# Side-chain preferences of a minibinder against a HigA antidote protein

The target is an addiction module antidote protein of the HigA family, from Pseudomonadota.

Target sequence: MNMQRTPSHPGGLIREVLLPELGLSVSALARHCGVSRNTMSKLINERADVTEDLAIRLSRALGSTPEFWLNMQARHNLHKLMQKRKETYEGIKRVEAA

Starting minibinder sequence: MSSEQDFIVMYLQIFADRAIKLKKKENPDLEDVKKFYKRLLALKKIFEEMAEDEDVDEEEVKKIMSLFNKLEKFLKKFIKRLEKKQ

Backbone model:
């Protein structure tokens, strides 16, 4: 059986691990990051992507680097898109050198 | 050295500190311990996804996996002991 194919969304890490372990509410994390509760809620419910601005804010608030947060989002999105449009991408041939 | 690995270790420290507190509790709640264990496994899944990156330090990955495995082993035994008391 195919094991987990879709890499984790950064919002899932925050929702399932970090908020419970830190004892923080969504509102408290949003306030700490200087973003609206709605912005944070969309992220933790995986309905929004981590932007560069949000990645910087998360790295300051929760740790790691902006790149950690952005790369996790990119891996998640890349995997989903490659699965969703497999035939399209497989039709793109490597450019050949003369 | 990697700040991504430092991030994982920092949260593992939080898990370890909480595990020590759970061990000292007079009447630990079984469901709370099971939820805690589930969160540790979720963090481990994130680490494993990160470690699939070709640029990770293999020695540091082994050290961090060893820390996960020690905590997992402890929590598994702890849960089994609590289940027998029911």
């Amino acid at each position: 059986m195919n094991m987990q194919r879709t890499p984790s969304h950064p919002g899932g890490l925050i929702r399932e691990v970090l908020l419970p372990e830190l004892g923080l509410s969504v509102s408290a994390l949003a306030r700490h990051c200087g973003v609206s509760r709605n912005t944070m809620s969309k992220l933790i419910n995986e309905r929004a992507d981590v932007t560069e601005d949000l990645a910087i804010r998360l790295s300051r608030a929760l740790g790691s680097t902006p790149e950690f947060w952005l790369n996790m989002q990119a891996r998640h999105n890349l995997h989903k898109l490659m699965q969703k449009r497999k035939e399209t991408y497989e039709g793109i041939k490597r450019v050949e050198a003369a | 050295m990697s700040s991504e690995q430092d991030f994982i270790v920092m949260y593992l420290q939080i898990f370890a500190d909480r595990a020590i507190k759970l061990k000292k509790k007079e009447n630990p709640d079984l469901e709370d311990v099971k939820k805690f264990y589930k969160r540790l496994l979720a963090l481990k899944k994130i680490f494993e996804e990160m470690a699939e990156d070709e640029d990770v330090d293999e020695e540091e990955v082994k050290k961090i996996m060893s820390l996960f495995n020690k905590l997992e082993k402890f929590l598994k035994k702890f849960i089994k002991r609590l289940e027998k008391k029911q």

All structures and binding changes here are computed from modelled interfaces, not measured.

## The first two binder helices and target E21

The first variant combines Y11W in binder helix 1 with I46L in helix 2, and its computed binding goes down. Tryptophan keeps the tyrosine's contacts with target L18 and L22 and adds E21, but loses a hydrogen bond to the target L62 backbone. Binder L46 meets target L13 and M72 as isoleucine does. Binder F7, R18 and L43 also lose packing, which suggests a poorer fit, though neither mutation can be singled out.

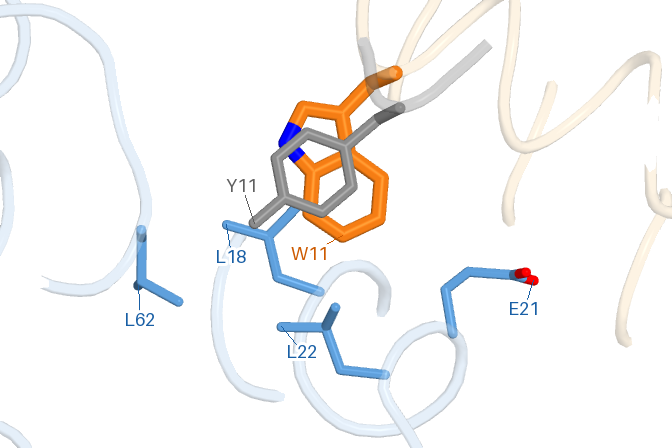
Y11W beside target L18, E21, L22 and L62, with the old side chain in gray, the new one in orange and target residues in blue. Dashes in these pictures mark polar contacts in a single prediction; a bond that most other predictions lack is treated as absent in the text.

With E4K and R18F, both in helix 1, predicted affinity is far lower. In the parent sequence, E4 rests on target F68, while R18 forms a salt bridge and a backbone hydrogen bond with target E21. Phenylalanine can supply neither bond, but the variant cannot be placed reliably on the target, so this explanation is an inference.

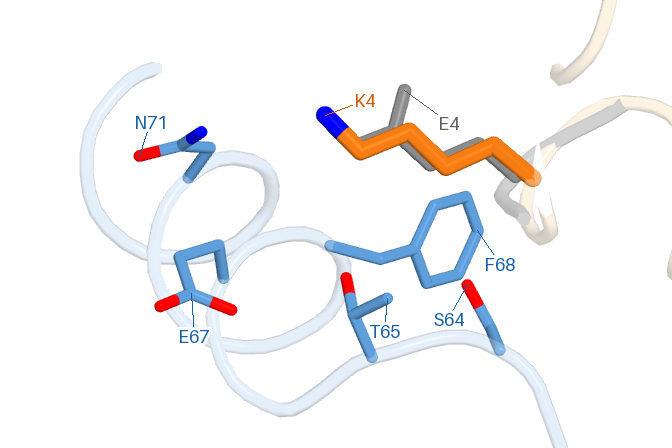
E4K near target S64, T65, E67, F68 and N71.

Pairing F15L with I46R sends computed binding sharply down, again without a dependable bound structure. Binder F15 originally lies against target V17 and E21, and I46 against target L13 and M72. An arginine among those last two hydrophobic residues is probably costly, although losing the ring at position 15 may contribute.

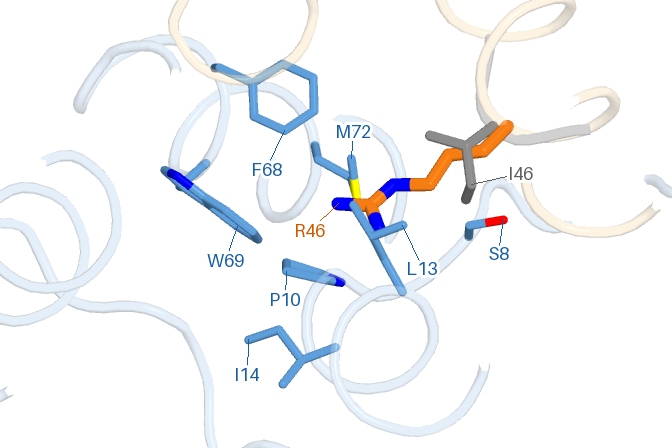
I46R laid onto the earlier design's pose, near target L13, F68, W69 and M72.

E4L and F15D together give a much lower predicted affinity. Binder L4 only grazes target F68, and D15 puts a negative charge beside target E21, which loses its salt bridge to binder R39 and its contact with binder F36. Repulsion between the two carboxylates is a likely cause.

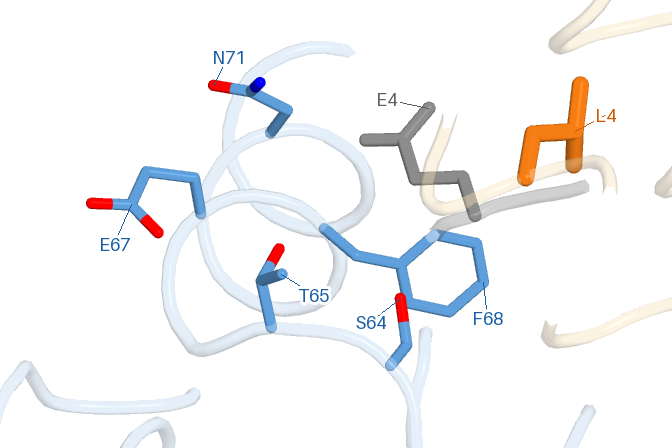
E4L with target S64, T65, E67, F68 and N71.

When F7H accompanies Y11K, computed binding goes down steeply. Binder F7 normally occupies a pocket lined by target L13, L18, L62, G63, S64, F68 and W69, with binder Y11 covering target L18 and L22. No reliable arrangement emerges for the variant, but both replacements are more polar and plausibly suit this largely hydrophobic surface less well.

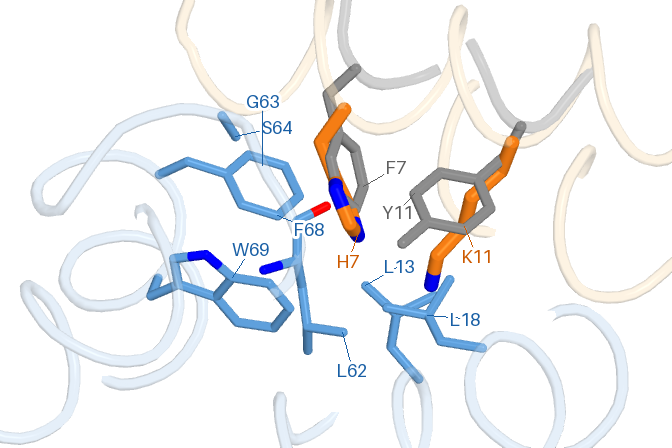
F7H and Y11K laid onto the earlier design's pose, with target L13, L18, L62, F68 and W69.

The next variant carries I14R in helix 1 and D53E in helix 2, and its predicted affinity is higher. Both original residues scarcely reach the target. Binder R14 now forms a salt bridge and a backbone hydrogen bond with target E21, while E53, one methylene longer than aspartate, pairs with target R75. Either charge pair could explain the gain, which comes despite some lost packing around binder F7. This variant becomes the parent sequence.

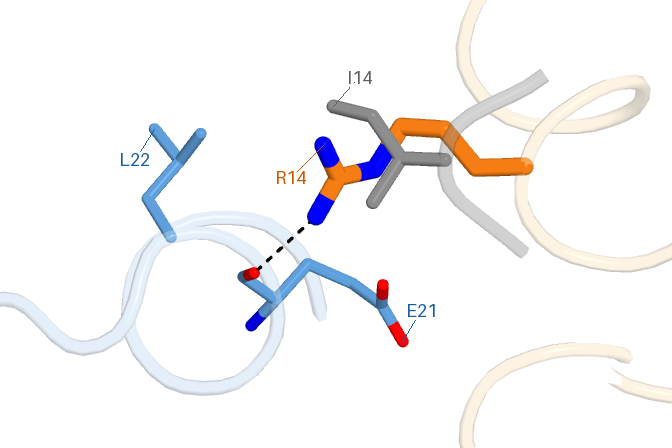
I14R beside target E21 and L22.

## The hydrophobic surface from target F68 to L22

Computed binding holds steady with E4Q and E53Q. Binder Q4 stays against target F68 without the glutamate's hydrogen bond to its backbone, and Q53 touches target R75 without a salt bridge. Neither negative charge seems essential, which hints that R14 matters more to the preceding gain.

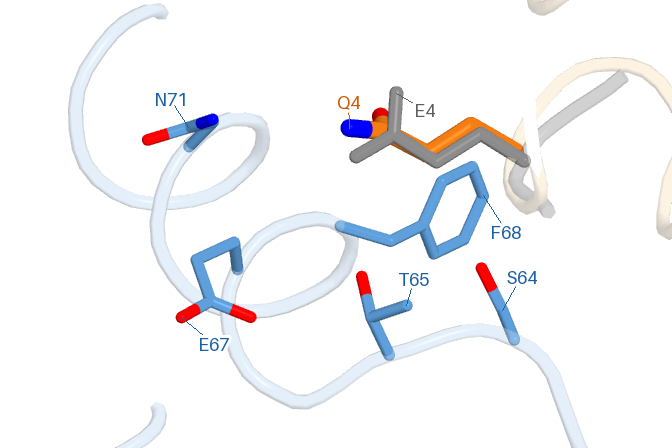
E4Q near target S64, T65, F68 and N71.

F7L with E48K leaves predicted affinity about the same. Leucine gives up target L18 but reaches W69 and retains G63, S64 and F68, so a smaller hydrophobic residue can apparently serve in this pocket. Binder position 48, in helix 2, makes no lasting contact with either charge.

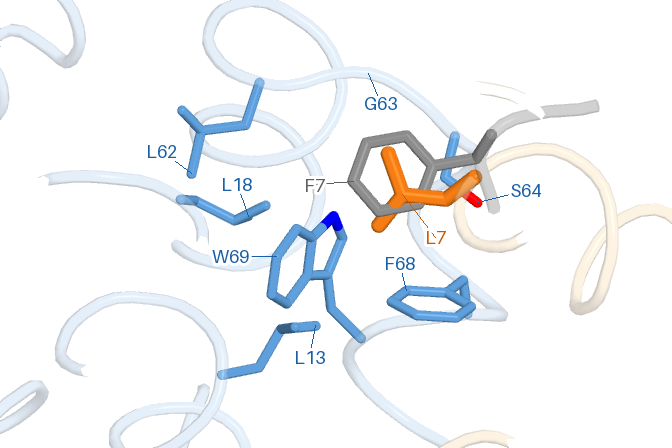
F7L among target L18, G63, S64, F68 and W69.

Combining F7L with E4D also produces little change in computed binding. Here the leucine contacts only target S64 and F68, while binder D4 exchanges the hydrogen bond to the F68 backbone for bonds to target S64 and T65. These polar contacts may offset the reduced packing.

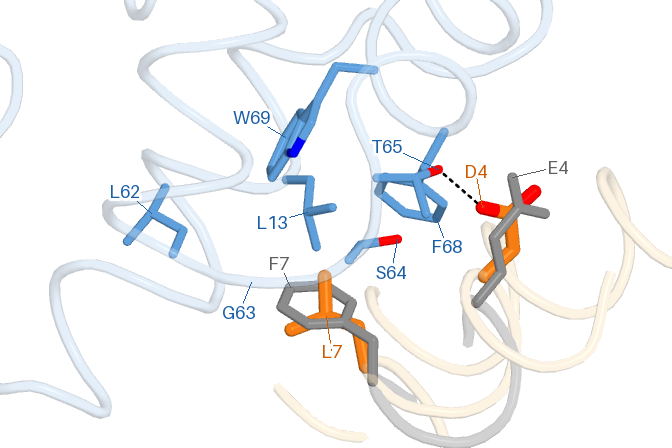
F7L and E4D with target G63, S64, T65, F68 and W69.

Y11W returns alongside L43I, and predicted affinity is essentially unchanged. Tryptophan adds target L22 to the tyrosine's contacts with L18 and E21, while binder position 43 remains at the fringe of target V17. The first variant's loss may therefore reflect I46L or the different parent sequence. None of these neutral pairs is carried forward.

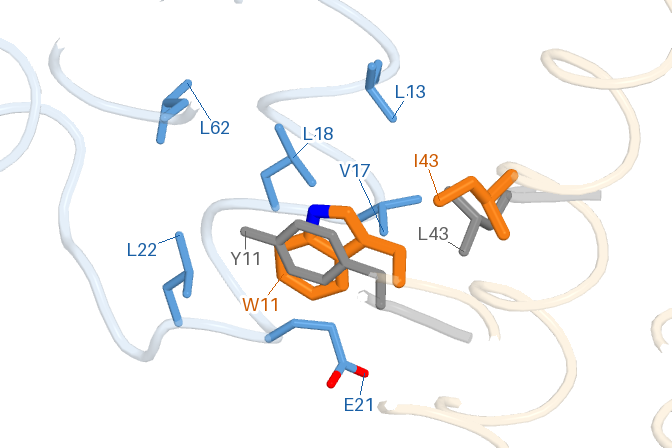
Y11W and L43I near target V17, L18, E21 and L22.

## The arginines around target E21 and the neighbouring pocket

With F7R and R18E, computed binding goes far down. The binder adopts a different pose, in which R7 has no stable partner and E18 pairs with target R5, replacing the bridge from binder R18 to target E21. The original arrangement would put a charge in the hydrophobic pocket and an acid beside E21, and both probably disfavor it.

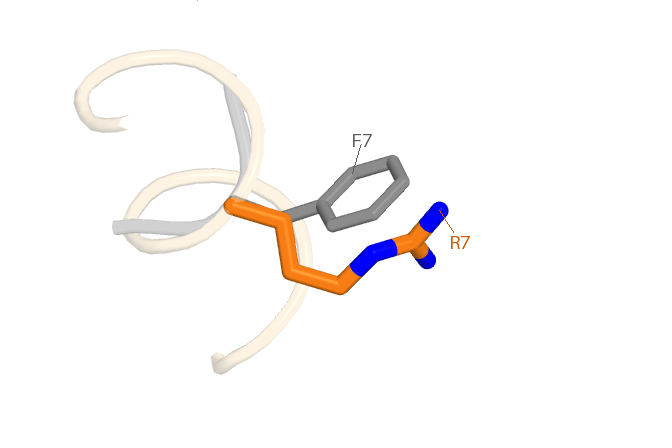
F7R with the old binder laid onto the new pose, where no target residue is close enough to be drawn.

Predicted affinity is much lower for R18H with L43I. Histidine offers target E21 a hydrogen bond in place of a salt bridge, and binder R14 loses its own bridge to that glutamate. Binder I43 makes firmer contact with target V17. Since L43I is tolerated alongside Y11W, weakened charge pairing around E21 is the likelier cause in this combination.

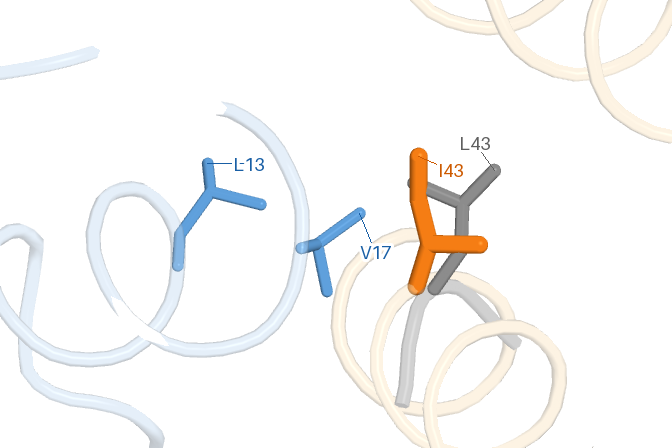
L43I beside target L13 and V17.

R14E and L67M bring computed binding down by a large margin. Binder position 67, in helix 3, has no persistent target contact before or after. Reversing the charge at position 14 removes both the salt bridge and the backbone hydrogen bond to target E21, and probably accounts for the loss.

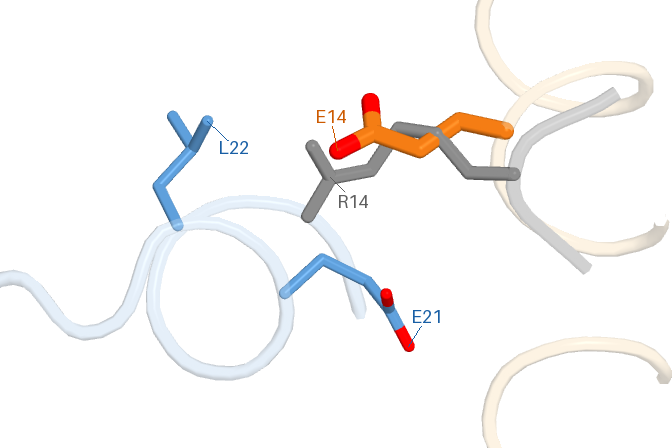
R14E near target E21 and L22.

A variant with F7L and E53L roughly matches the parent sequence in predicted affinity. Binder L7 again trades target L18 for W69, and L53 replaces the salt bridge with packing against target M1 and R75. Position 53 thus appears to accept acidic, neutral polar and hydrophobic side chains.

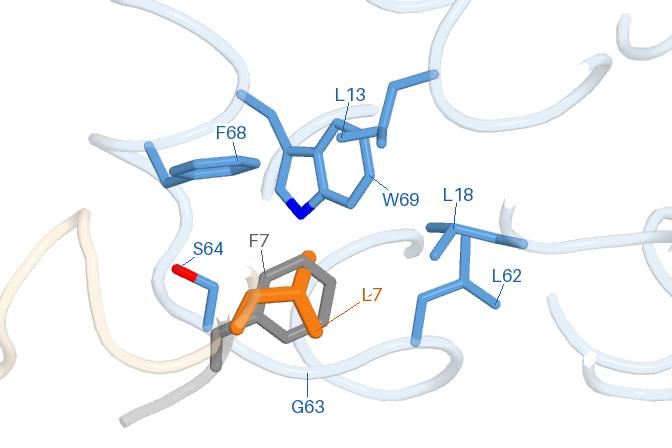
F7L surrounded by target L13, L18, L62, F68 and W69.

When R18H is paired with R39S, computed binding stays about level. Both positions lose salt bridges to target E21; H18 hydrogen-bonds to it instead, and S39 bonds to the target E16 backbone. The contacts do not fully explain this tolerance. Unlike in the earlier R18H variant, however, binder R14 keeps its bridge, and binder F15 gains packing on target V17. The parent sequence is retained.

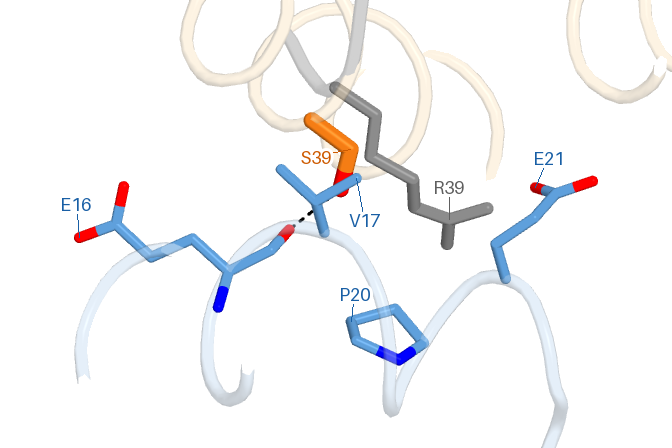
R39S with target E16, V17, P20 and E21.

## The middle of helix 2 and the start of helix 1

I20V and I46V together make predicted affinity higher. Binder position 20 has no consistent target contact in either form. At position 46, valine keeps target L13 and exchanges S8 for F68, while binder F7 regains target W69 and binder E4 hydrogen-bonds to target T65. The smaller side chain may let the helices settle more favorably, although an indirect effect of I20V cannot be excluded. Both mutations enter the parent sequence.

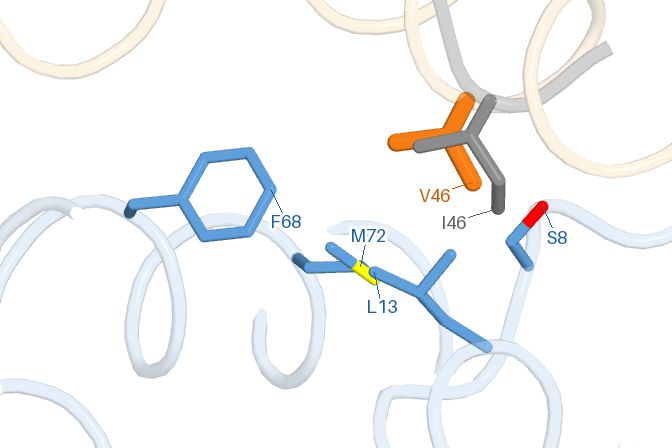
I46V among target S8, L13, F68 and M72.

Computed binding goes down sharply with F7Q and E53L. Glutamine keeps target S64 and F68 but loses L18, G63 and W69, and leucine rests against target R75 without a salt bridge. Because E53L is tolerated alongside F7L in the previous parent sequence, the polar residue in the pocket is the probable cause.

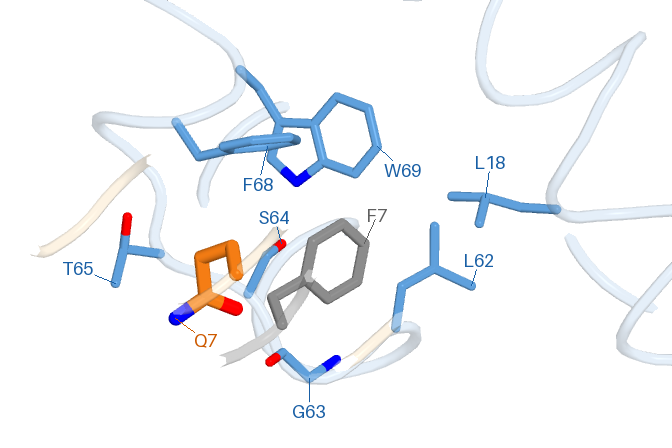
F7Q near target L18, G63, S64, F68 and W69.

For E4L with R18K, predicted affinity is lower. Leucine still touches target F68 but loses both packing and a hydrogen bond at T65. Lysine preserves the salt bridge to target E21, yet binder R14 loses its bridge, and binder K45 its bond to the target T6 backbone. Conserving a charge may therefore still disturb its neighbours, though the effects of the two mutations cannot be separated.

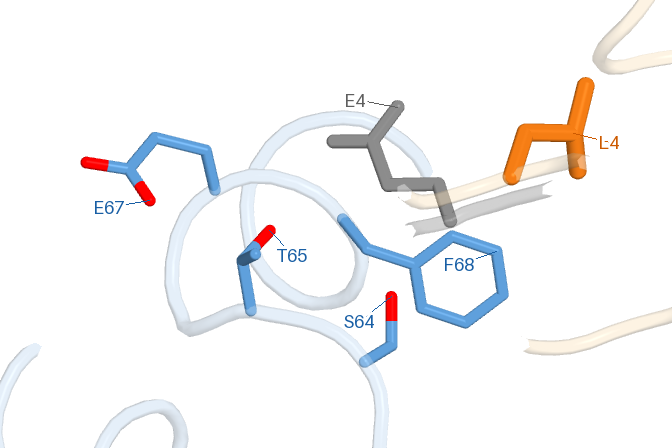
E4L beside target S64, T65, E67 and F68.

With E4P and A42V, computed binding goes up. Proline keeps the packing on target T65 and F68 without the glutamate's hydrogen bond, and its rigid ring is generally well tolerated in a helix's first turn. In helix 2, valine lies against target E16 and V17, which alanine hardly reaches. Binder S2 and K45 gain hydrogen bonds to the target S64 backbone and S8, respectively, while binder E53 keeps only packing with target R75. Either mutation may be responsible, and both are kept.

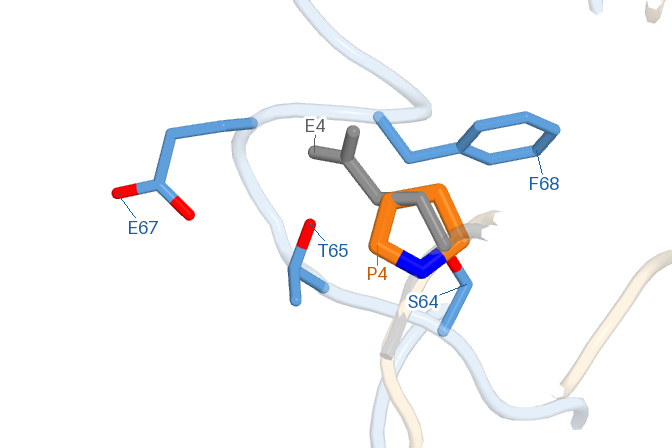
E4P beside target S64, T65, E67 and F68.

## The interface as a whole

The best design carries E4P, I14R, I20V, A42V, I46V and D53E, and its predicted affinity is far higher than that of the starting minibinder, with a confidently modelled interface.

Final sequence: MSSPQDFIVMYLQRFADRAVKLKKKENPDLEDVKKFYKRLLVLKKVFEEMAEEEDVDEEEVKKIMSLFNKLEKFLKKFIKRLEKKQ

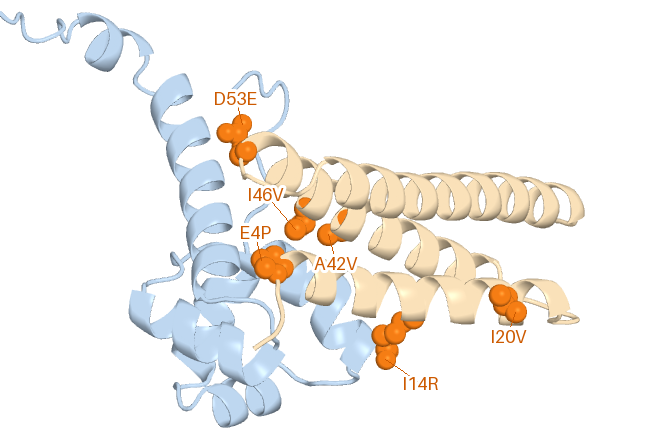
The final complex, with the target in pale blue, the binder in pale orange and side chains that differ from the start as orange spheres.

The predictions favor a hydrophobic anchor beside a cluster of positive charge. Binder position 7 suits phenylalanine or leucine in the pocket around target F68 and W69, supported by aromatic residues at 11 and 15 near target L18 and E21. Arginines at binder positions 14, 18 and 39 surround target E21. Of these, R14 appears the most important, since computed binding goes down whenever its salt bridge is lost, whereas the other two can be replaced together in one combination.

Along helix 2, the favored design has compact hydrophobic side chains at 42 and 46, facing target V17 and L13, with binder M50 on target F68 and binder K45 and E49 hydrogen-bonded to target S8. Position 53 is permissive, and position 4 accepts proline, glutamine or an acid. Because the mutations come in pairs, these individual preferences remain inferences. The models argue against polar or charged residues at 7, positive charges at 11 and 46, and acids at 14, 15 or 18, where they would face target E21.